The target is carboxylesterase Culp1 from Mycobacterium tuberculosis.

Target sequence: DPCSDIAVVFARGTHQASGLGDVGEAFVDSLTSQVGGRSIGVYAVNYPASDDYRASASNGSDDASAHIQRTVASCPNTRIVLGGYSQGATVIDLSTSAMPPAVADHVAAVALFGEPSSGFSSMLWGGGSLPTIGPLYSSKTINLCAPDDPICTGGGNIMAHVSYVQSGMTSQAATFAANRLDHAG

Starting nanobody, numbered sequentially along the chain: EVQLVESGGGLVQPGGSLTLSCAASGFTIGPYIMAWYRQAPGKKRELVAFILIGGKAAYMDSVKGRFTISRDNAKNSVYLQMNSLRAEDTAVYYCAAVTTTGADDSWGQGTLVTVSS

The predicted pose of the binder on its target:
């Protein structure tokens, strides 16, 4: 079978090496342990993850959207889980805002870690408002912001932005996603 | 041994300028987000500014437009240019690197900036 039971699409953070990044890897590992033998396909969003934030995140949104839509078309029974860390959370915000409404029915859960939303993040992004999750996805999104993470709270603890694995937030998000996969159909 | 050593502090009049330096040893700063913090007497240590690997920077509101953080990876150093200094900028200033080893536990001595007429 070319279709998995669950497909995870995950966008890594700024300057992480190509792939899922540590947050994405920990999230997928935890989710896999919680889904009772259901098969999981994993897609790492292919994008620059560079300091040219708006262009890089836009490229990420295009890649994620294309992959998600191909999955829906080829594998209509596959349950999709989206995730993103730091800039990668913005990739998911943009993607969920851009895709046709019918795609949302195939997404069971969204997990965001350290989503750029603070004044610090606005400055890094060149000013102006920052993307938020597409409205059809709000009720199925867990949005985790570590205490004092300046990227998402404006707080003063830059180390919090790299704490999502050690704090157990990737496991918390995986539990949320697993529960939605079990109960939301 | 991993160290971050701050220097360049001193006594300056309101409206004046100072440049703080942070020299790193025992590791290279290139792969890390670097930050300046400050702590005034009786107050919590607060994030002043940070600079990403690629050079983009963010600042607390009260220093935006007056302070500039920069990095020189070849010299393994980070700087804070402080202009238009005010009395409320008086504090000990600390440099930090974002590492997996929990850099919060390894604060150095810092460098004292006193803004007084």
């Amino acid at each position: 079978d070319p279709c998995s039971d669950i497909a995870v699409v995950f966008a890594r953070g700024t300057h992480q090496a190509s792939g899922l990044g540590d947050v994405g890897e920990a999230f997928v590992d935890s989710l896999t342990s919680q889904v009772g033998g259901r098969s999981i396909g994993v897609y790492a969003v292919n994008y620059p993850a560079s300091d040219d934030y708006r262009a890089s995140a836009s490229n990420g949104s295009d890649d994620a959207s294309a992959h998600i839509q191909r999955t829906v078309a080829s594998c209509p029974n596959t349950r999709i889980v989206l995730g993103g860390y730091s800039q990668g959370a913005t990739v998911i915000d943009l993607s969920t805002s851009a895709m046709p409404p019918a795609v949302a029915d195939h997404v069971a859960a969204v997990a965001l870690f350290g989503e750029p939303s603070s004044g610090f993040s606005s400055m890094l992004w060149g000013g102006g408002s920052l993307p938020t999750i597409g409205p059809l996805y709000s009720s199925k999104t867990i949005n985790l912001c570590a205490p004092d993470d300046p990227i998402c709270t404006g707080g003063g603890n830059i180390m919090a932005h790299v704490s999502y694995v050690q704090s157990g937030m990737t496991s918390q998000a995986a539990t949320f996603a697993a529960n939605r996969l079990d109960h939301a159909g | 041994e991993v160290q971050l050593v701050e220097s360049g502090g001193g006594l300056v009049q309101p409206g004046g300028s100072l440049t703080l330096s942070c020299a790193a040893s025992g590791f290279t700063i290139g792969p890390y987000i670097m930050a300046w913090y400050r702590q005034a007497p009786g107050k919590k240590r607060e994030l002043v500014a940070f600079i990403l690997i690629g050079g983009k920077a963010a600042y607390m509101d009260s220093v935006k437009g007056r302070f500039t953080i920069s990095r020189d990876n070849a010299k393994n150093s980070v700087y804070l240019q402080m202009n238009s200094l005010r009395a409320e900028d008086t504090a000990v200033y600390y440099c930090a690197a974002v590492t997996t080893t929990g850099a919060d536990d390894s604060w150095g001595q810092g460098t004292l900036v006193t803004v007084s007429s």

All structures and changes in binding described here are computed, not measured.

The first variant pairs G30→I in CDR1 with G102→F in CDR3, replacing two glycines that have no lasting contact with the target. So, this variant versus the starting design: it is predicted to bind tighter, and becomes the incumbent. Neither new side chain settles against the target, although binder G55 gains a backbone hydrogen bond to target D51 and binder T100 reaches target V162. The benefit may be indirect, and cannot be assigned to either mutation.

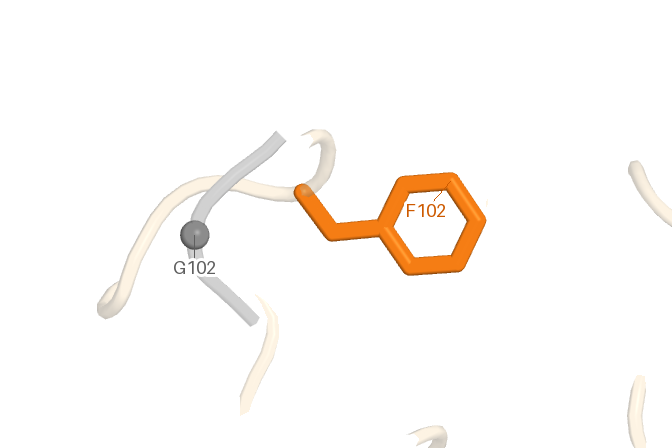
G102→F, with the old binder laid onto the new pose, the old residue gray and the new orange; target residues, blue in close-ups, are too distant to appear. Throughout, dashed lines are the polar contacts of just the one model drawn; the text goes by what most predictions agree on, which may be fewer bonds.

A57→L and A97→F enlarge two alanines that graze target L124 and M159, respectively. The change seems to hurt predicted binding badly, and is dropped. L57 remains marginal, F97 finds no stable partner, and binder Y37 loses its hydrogen bond to the backbone of target I158. The added bulk may disturb how the binder sits.

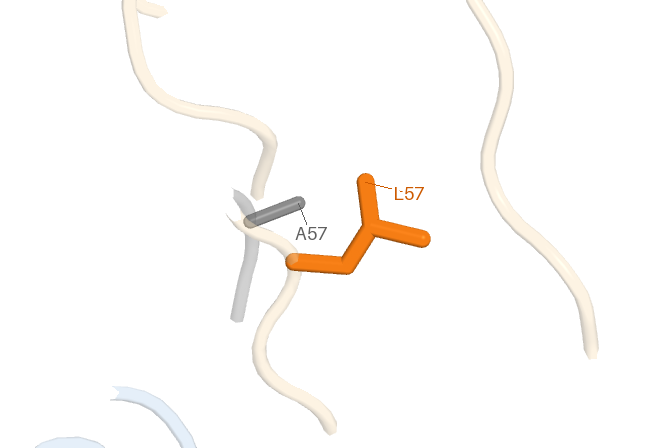
A57→L, with no target residue near enough to draw.

A35→Y replaces an alanine at the edge of target I158, while L52→N replaces a leucine resting on target D51 and L124. This variant's modelled binding falls far below the incumbent's. No reliable bound arrangement emerges, so crowding at position 35 and lost hydrophobic contact at 52 are only possible explanations.

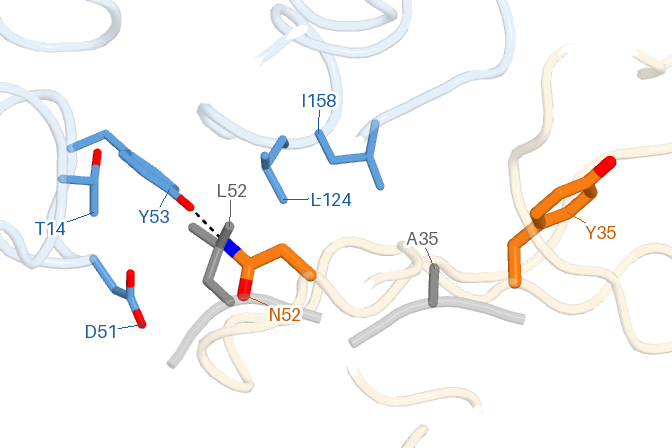
L52→N and A35→Y, with target T14, D51, Y53, L124 and I158.

I53→H and K56→M alter CDR2, where the isoleucine lies against target H15 and the lysine both contacts and hydrogen-bonds to target D51 and L124. Predicted affinity turns out about unchanged, so the incumbent stays. The binder shifts, placing H53 against target T14 and H15, and M56 against target F120, M123 and L124. New hydrophobic packing plausibly offsets the lost hydrogen bonds.

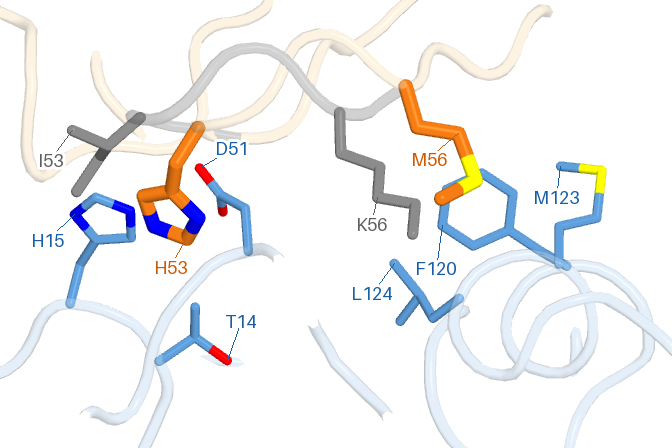
K56→M and I53→H, with target T14, H15, D51, F120, M123 and L124.

T100→S removes a methyl group from a CDR3 residue lying against target V162 and Q166. With this mutation on the binder, computed binding is up, and the variant becomes the incumbent. S100 hydrogen-bonds to target Q166, binder F102 now meets target M159, and binder Y37 gains a hydrogen bond to the backbone of target G156. The smaller side chain may let the hydroxyl and its loop settle more favorably.

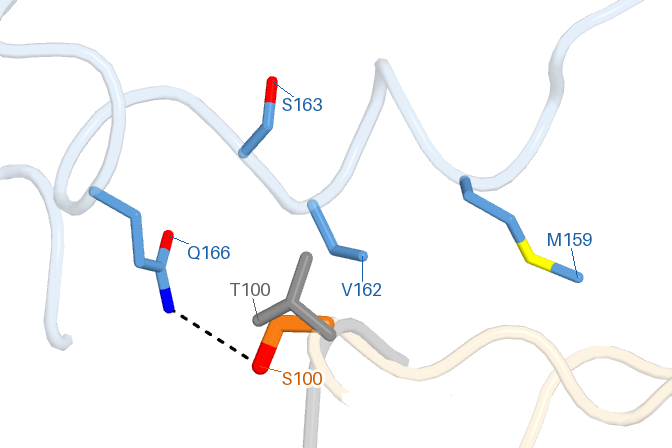
T100→S, with target M159, V162, S163 and Q166.

I53→N puts an amide in place of the isoleucine beside target H15. So, the I53→N variant versus the incumbent: they are predicted to bind about the same, and isoleucine stays. Asparagine keeps the H15 contact, as histidine did, suggesting that this spot does not need a hydrophobic partner.

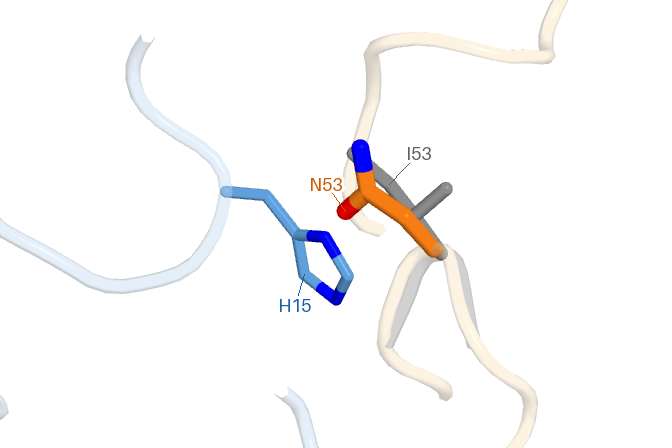
I53→N, with target H15.

A57→F, A58→F, A96→I and A97→I come together. Binder A58 nestles against target F120, M123 and L124, A57 skims the last two, and A96 and A97 skim target M159. The change seems to hurt greatly in the prediction, and is discarded. The binder cannot be placed with confidence. Overfilling the close fit at 58 is plausible, but any of the mutations could contribute.

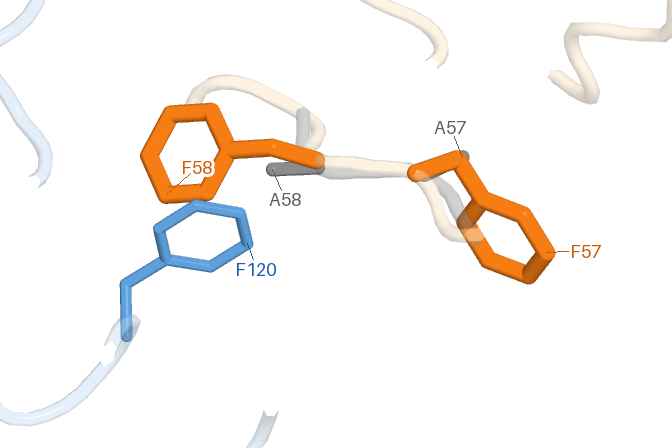
A58→F and A57→F, with target F120 and the old binder laid onto the new pose.

D105→S removes a CDR3 charge that has no consistent partner on the target. The variant's predicted binding parallels the incumbent's, and it is not kept. Serine is similarly unengaged, which may explain the small effect, although binder Y37 loses its hydrogen bond to target G156.

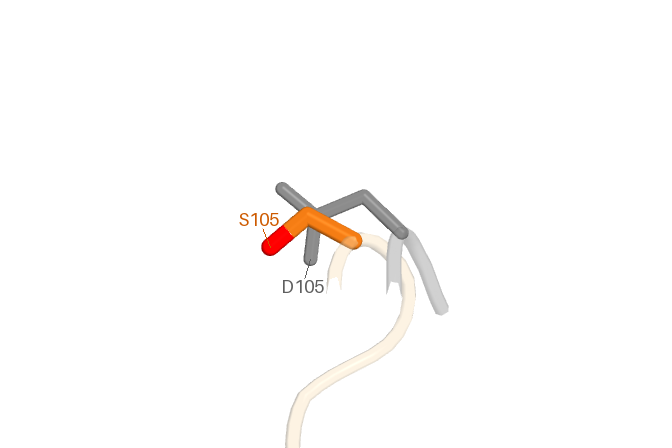
D105→S, with no target residue within drawing range.

The next variant combines I29→S, L52→F, K56→G and A57→T. Binder I29 makes no regular contact, L52 lies against target D51, Y53 and L124, K56 engages D51 and L124, and A57 brushes M123 and L124. Predicted affinity turns out higher, and all four mutations pass into the incumbent. F52 rests on target L124 and I151, while G56 keeps the backbone hydrogen bond to D51, which needs no side chain. Binder Y32 also gains packing and a hydrogen bond at target T14, and binder I33 reaches target I158. An aromatic ring may suit this hydrophobic patch, but its share of the gain is not isolated.

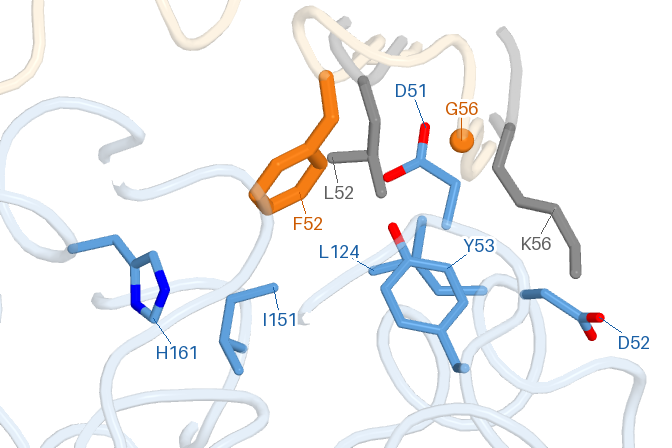
L52→F and K56→G, with target D51, D52, Y53, L124, I151 and H161.

F52→L, G56→K and F102→G restore starting residues, alongside S100→V. In the incumbent, F52 contacts target L124 and I151, G56 bonds to D51, F102 now leans on Q166, and S100 only grazes D22 and V162. With these mutations on the binder, computed binding is down, and the incumbent holds. L52 and K56 meet target Y53, but positions 50 and 52 both lose target I151, and G102 is unengaged. Reduced packing in both loops is a likely cost.

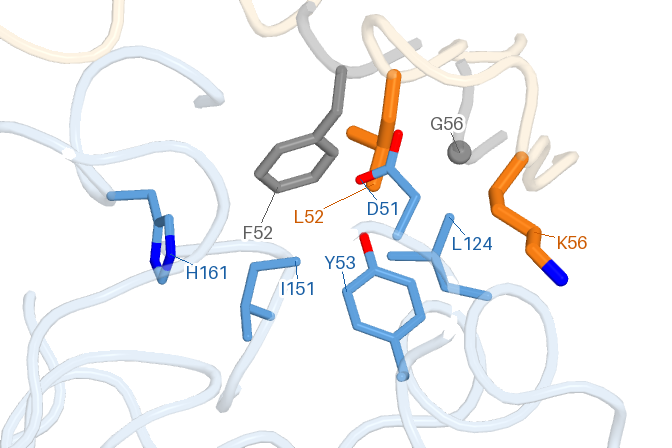
F52→L and G56→K, with target D51, Y53, L124, I151 and H161.

G56→A, A58→G, V98→A and A103→L span both loops. Binder G56 bonds to target D51, A58 sits against F120, M123 and L124, V98 against I158, M159 and V162, and A103 just reaches M159. So, this variant versus the incumbent: it is expected to bind far more weakly, and is dropped. The binder shifts, position 56 loses its hydrogen bond, G58 and A98 keep only glancing contacts, and L103 holds none. Trimming side chains on two hydrophobic patches at once probably contributes.

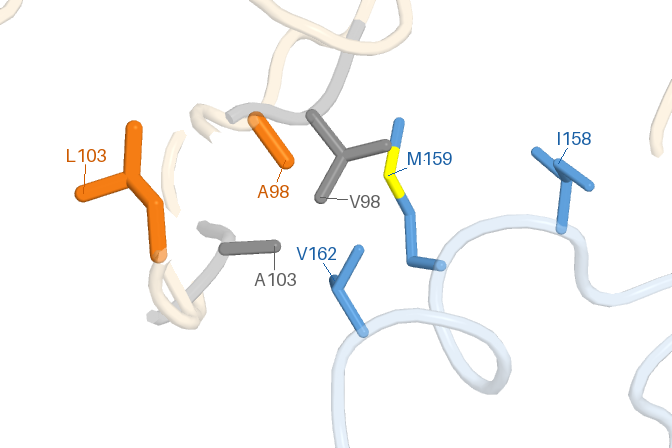
V98→A and A103→L, with target I158, M159 and V162.

S29→L, G56→R, F102→G and D105→S follow. Binder S29 has no fixed partner, while G56 bonds to target D51, F102 touches Q166, and D105 now lies against M159. The change seems to hurt modelled binding severely, and is not kept. R56 forms a salt bridge with target D52 and a hydrogen bond to the D51 backbone, yet the Q166 contact disappears, binder A35 and L47 lose target I158, and binder F50 loses target P150. The new charge pair apparently cannot repay the lost packing.

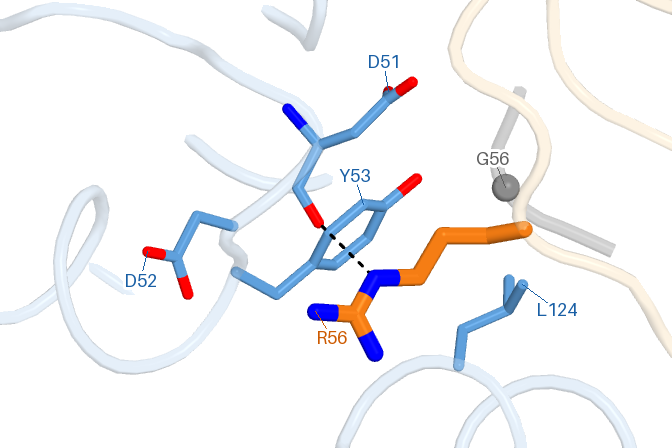
G56→R, with target D51, D52, Y53 and L124.

T57→V exchanges a hydroxyl for a methyl at the fringe of target M123 and L124. The variant's computed binding roughly matches the incumbent's, so threonine remains. Valine is just as peripheral, suggesting that too little of this side chain meets the target for its polarity to matter.

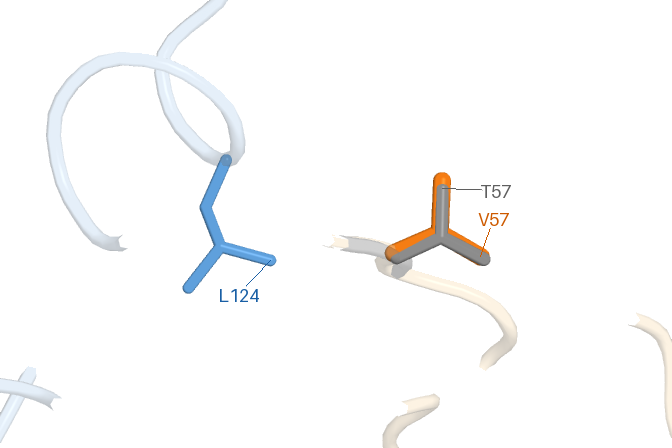
T57→V, with target L124.

F52→L, G56→K and F102→G return, now with I53→V. Beforehand, binder F52 touches target L124 and I151, I53 touches H15, G56 bonds to D51, and F102 touches Q166. Predicted affinity turns out lower, leaving the incumbent in place. V53 keeps H15, and L52 and K56 contact target Y53 and L124. The contacts with I151 and Q166 are again lost, as is the hydrogen bond from binder Y32 to target T14, which points toward the three shared reversions as a group.

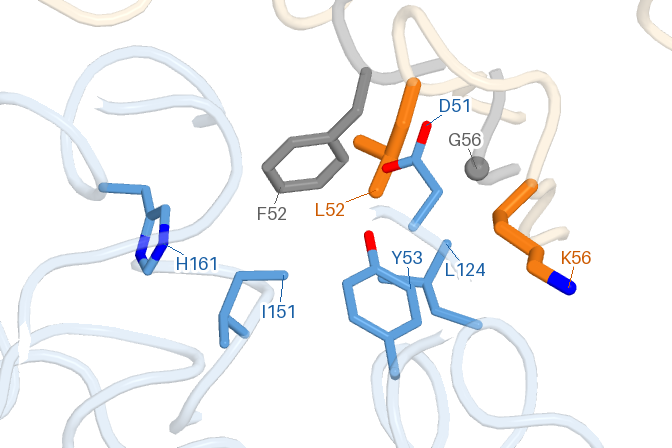
F52→L and G56→K, shown with target D51, Y53, L124, I151 and H161.

F50→W, G54→R, Y59→W and T99→V are made together. Binder F50 contacts target F120, L124, P150, I151 and I158, whereas G54 only brushes H15 and D51, Y59 brushes F120 and M123, and T99 brushes V162. With this set on the binder, predicted binding is sharply down, and the incumbent stays. There is no trustworthy complex to inspect. Tryptophan may be too large for the surroundings of position 50, though that is not tested alone.

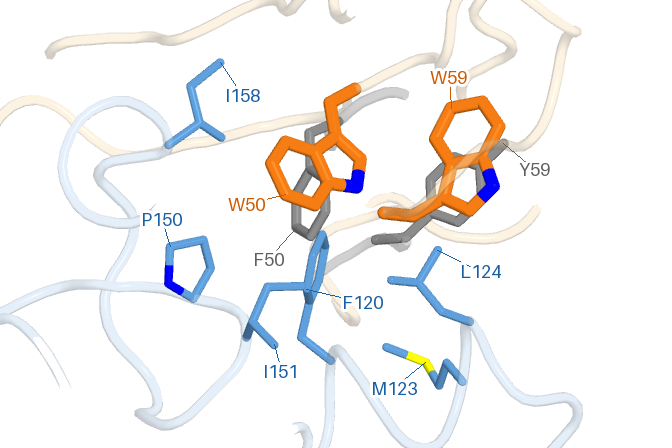
F50→W and Y59→W, with target F120, M123, L124, P150, I151 and I158.

F52→I and F102→D remove two rings, the first resting on target L124 and I151 and the second on target Q166. The change seems to hurt predicted binding, and both phenylalanines are retained. I52 only skims target Y53 and L124, D102 only skims M159, and binder G56 loses its bond to target D51. Neither shorter side chain appears to replace the packing of a ring, but their costs cannot be separated.

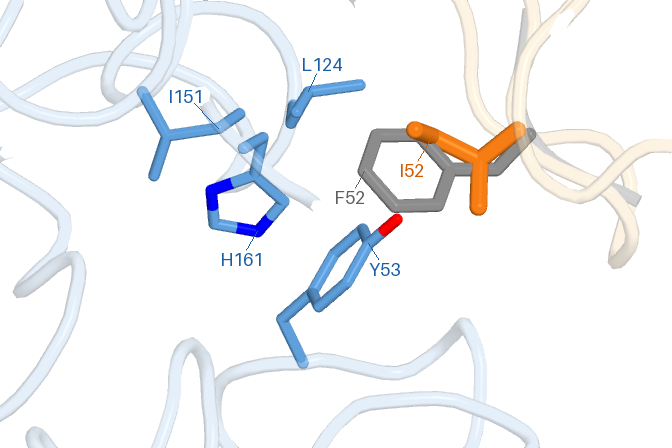
F52→I, with target Y53, L124, I151 and H161.

V98→I adds one carbon to a side chain seated against target I158, M159 and V162. The variant's modelled binding underperforms the incumbent's, so valine stays. I98 keeps I158 and M159 but loses V162, and binder Y32, A35 and Y37 each give up some packing. The site seems to lack room for a larger group, even a hydrophobic one.

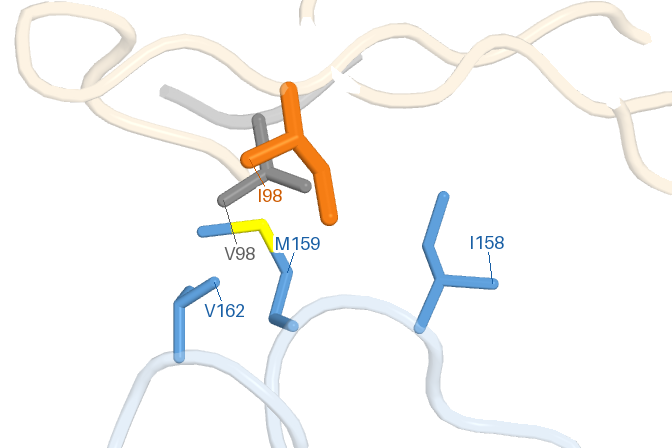
V98→I, with target I158, M159 and V162.

T99→M lengthens a residue that only just reaches target V162. Computed affinity turns out essentially unchanged, and the mutation is not adopted. Methionine remains marginal. Binder T101 gains contacts with target D22 and Q166 while binder Y37 and A58 lose some packing, changes that may cancel.

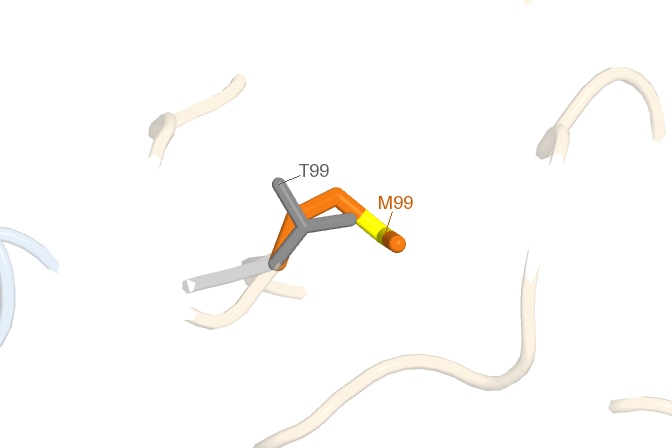
T99→M, with no target residue close enough to show.

Y32→L, V98→S, A103→S and D105→S alter CDR1 and CDR3. Binder Y32 hydrogen-bonds to the backbone of target T14 and touches T14 and V162, V98 sits against I158, M159 and V162, and D105 contacts M159, which A103 grazes. With these mutations on the binder, predicted binding is about flat, and the incumbent stands. S98 still meets I158 and V162, L32 makes only light contact, and S103 and S105 are disengaged. Size may matter more than polarity at 98, but the contacts do not explain why the other losses cost so little.

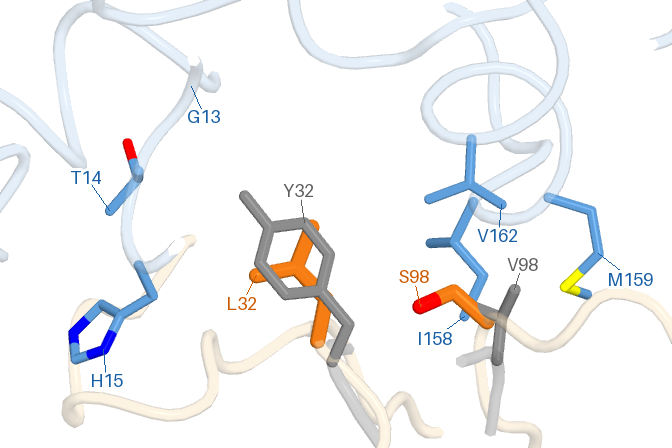
V98→S and Y32→L, with target G13, T14, H15, I158, M159 and V162.

The best design carries I29→S, G30→I, L52→F, K56→G, A57→T, T100→S and G102→F. It is predicted to bind far better than the start, with a confidently modelled interface.

Final sequence: EVQLVESGGGLVQPGGSLTLSCAASGFTSIPYIMAWYRQAPGKKRELVAFIFIGGGTAYMDSVKGRFTISRDNAKNSVYLQMNSLRAEDTAVYYCAAVTSTFADDSWGQGTLVTVSS

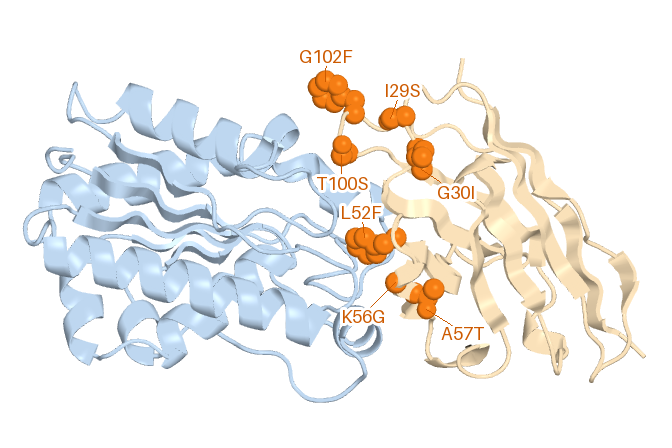
The final complex, with the target pale blue, the binder pale orange and side chains that differ from the start as orange spheres.

The predictions favor a closely fitted hydrophobic face over target F120, M123, L124, P150, I151 and I158. Binder L47, F50 and F52 supply the large side chains, supported by I33 and the small A35 and A58. V98 meets target I158, M159 and V162, and this position appears to need a compact residue. Serine is favored over threonine at 100. Every variant that gives up F102 fares worse, although neither it nor F52 is changed alone.

The favored hydrogen bonds involve backbone atoms. Binder Y37 reaches the backbone of target G156 and I158, and binder G55 and G56 offer their own backbones to target D51. The bond from binder Y32 to target T14 appears dispensable in at least one combination, and binder positions 53, 57, 99 and 105 tolerate the single mutations tried.

The predictions disfavor enlarging binder V98, along with combinations that put bulky residues at 35, 58, 96 or 97, place tryptophan at 50, or trim 58 and 98 together. They also suggest that a new salt bridge is a poor trade here if hydrophobic packing is lost with it.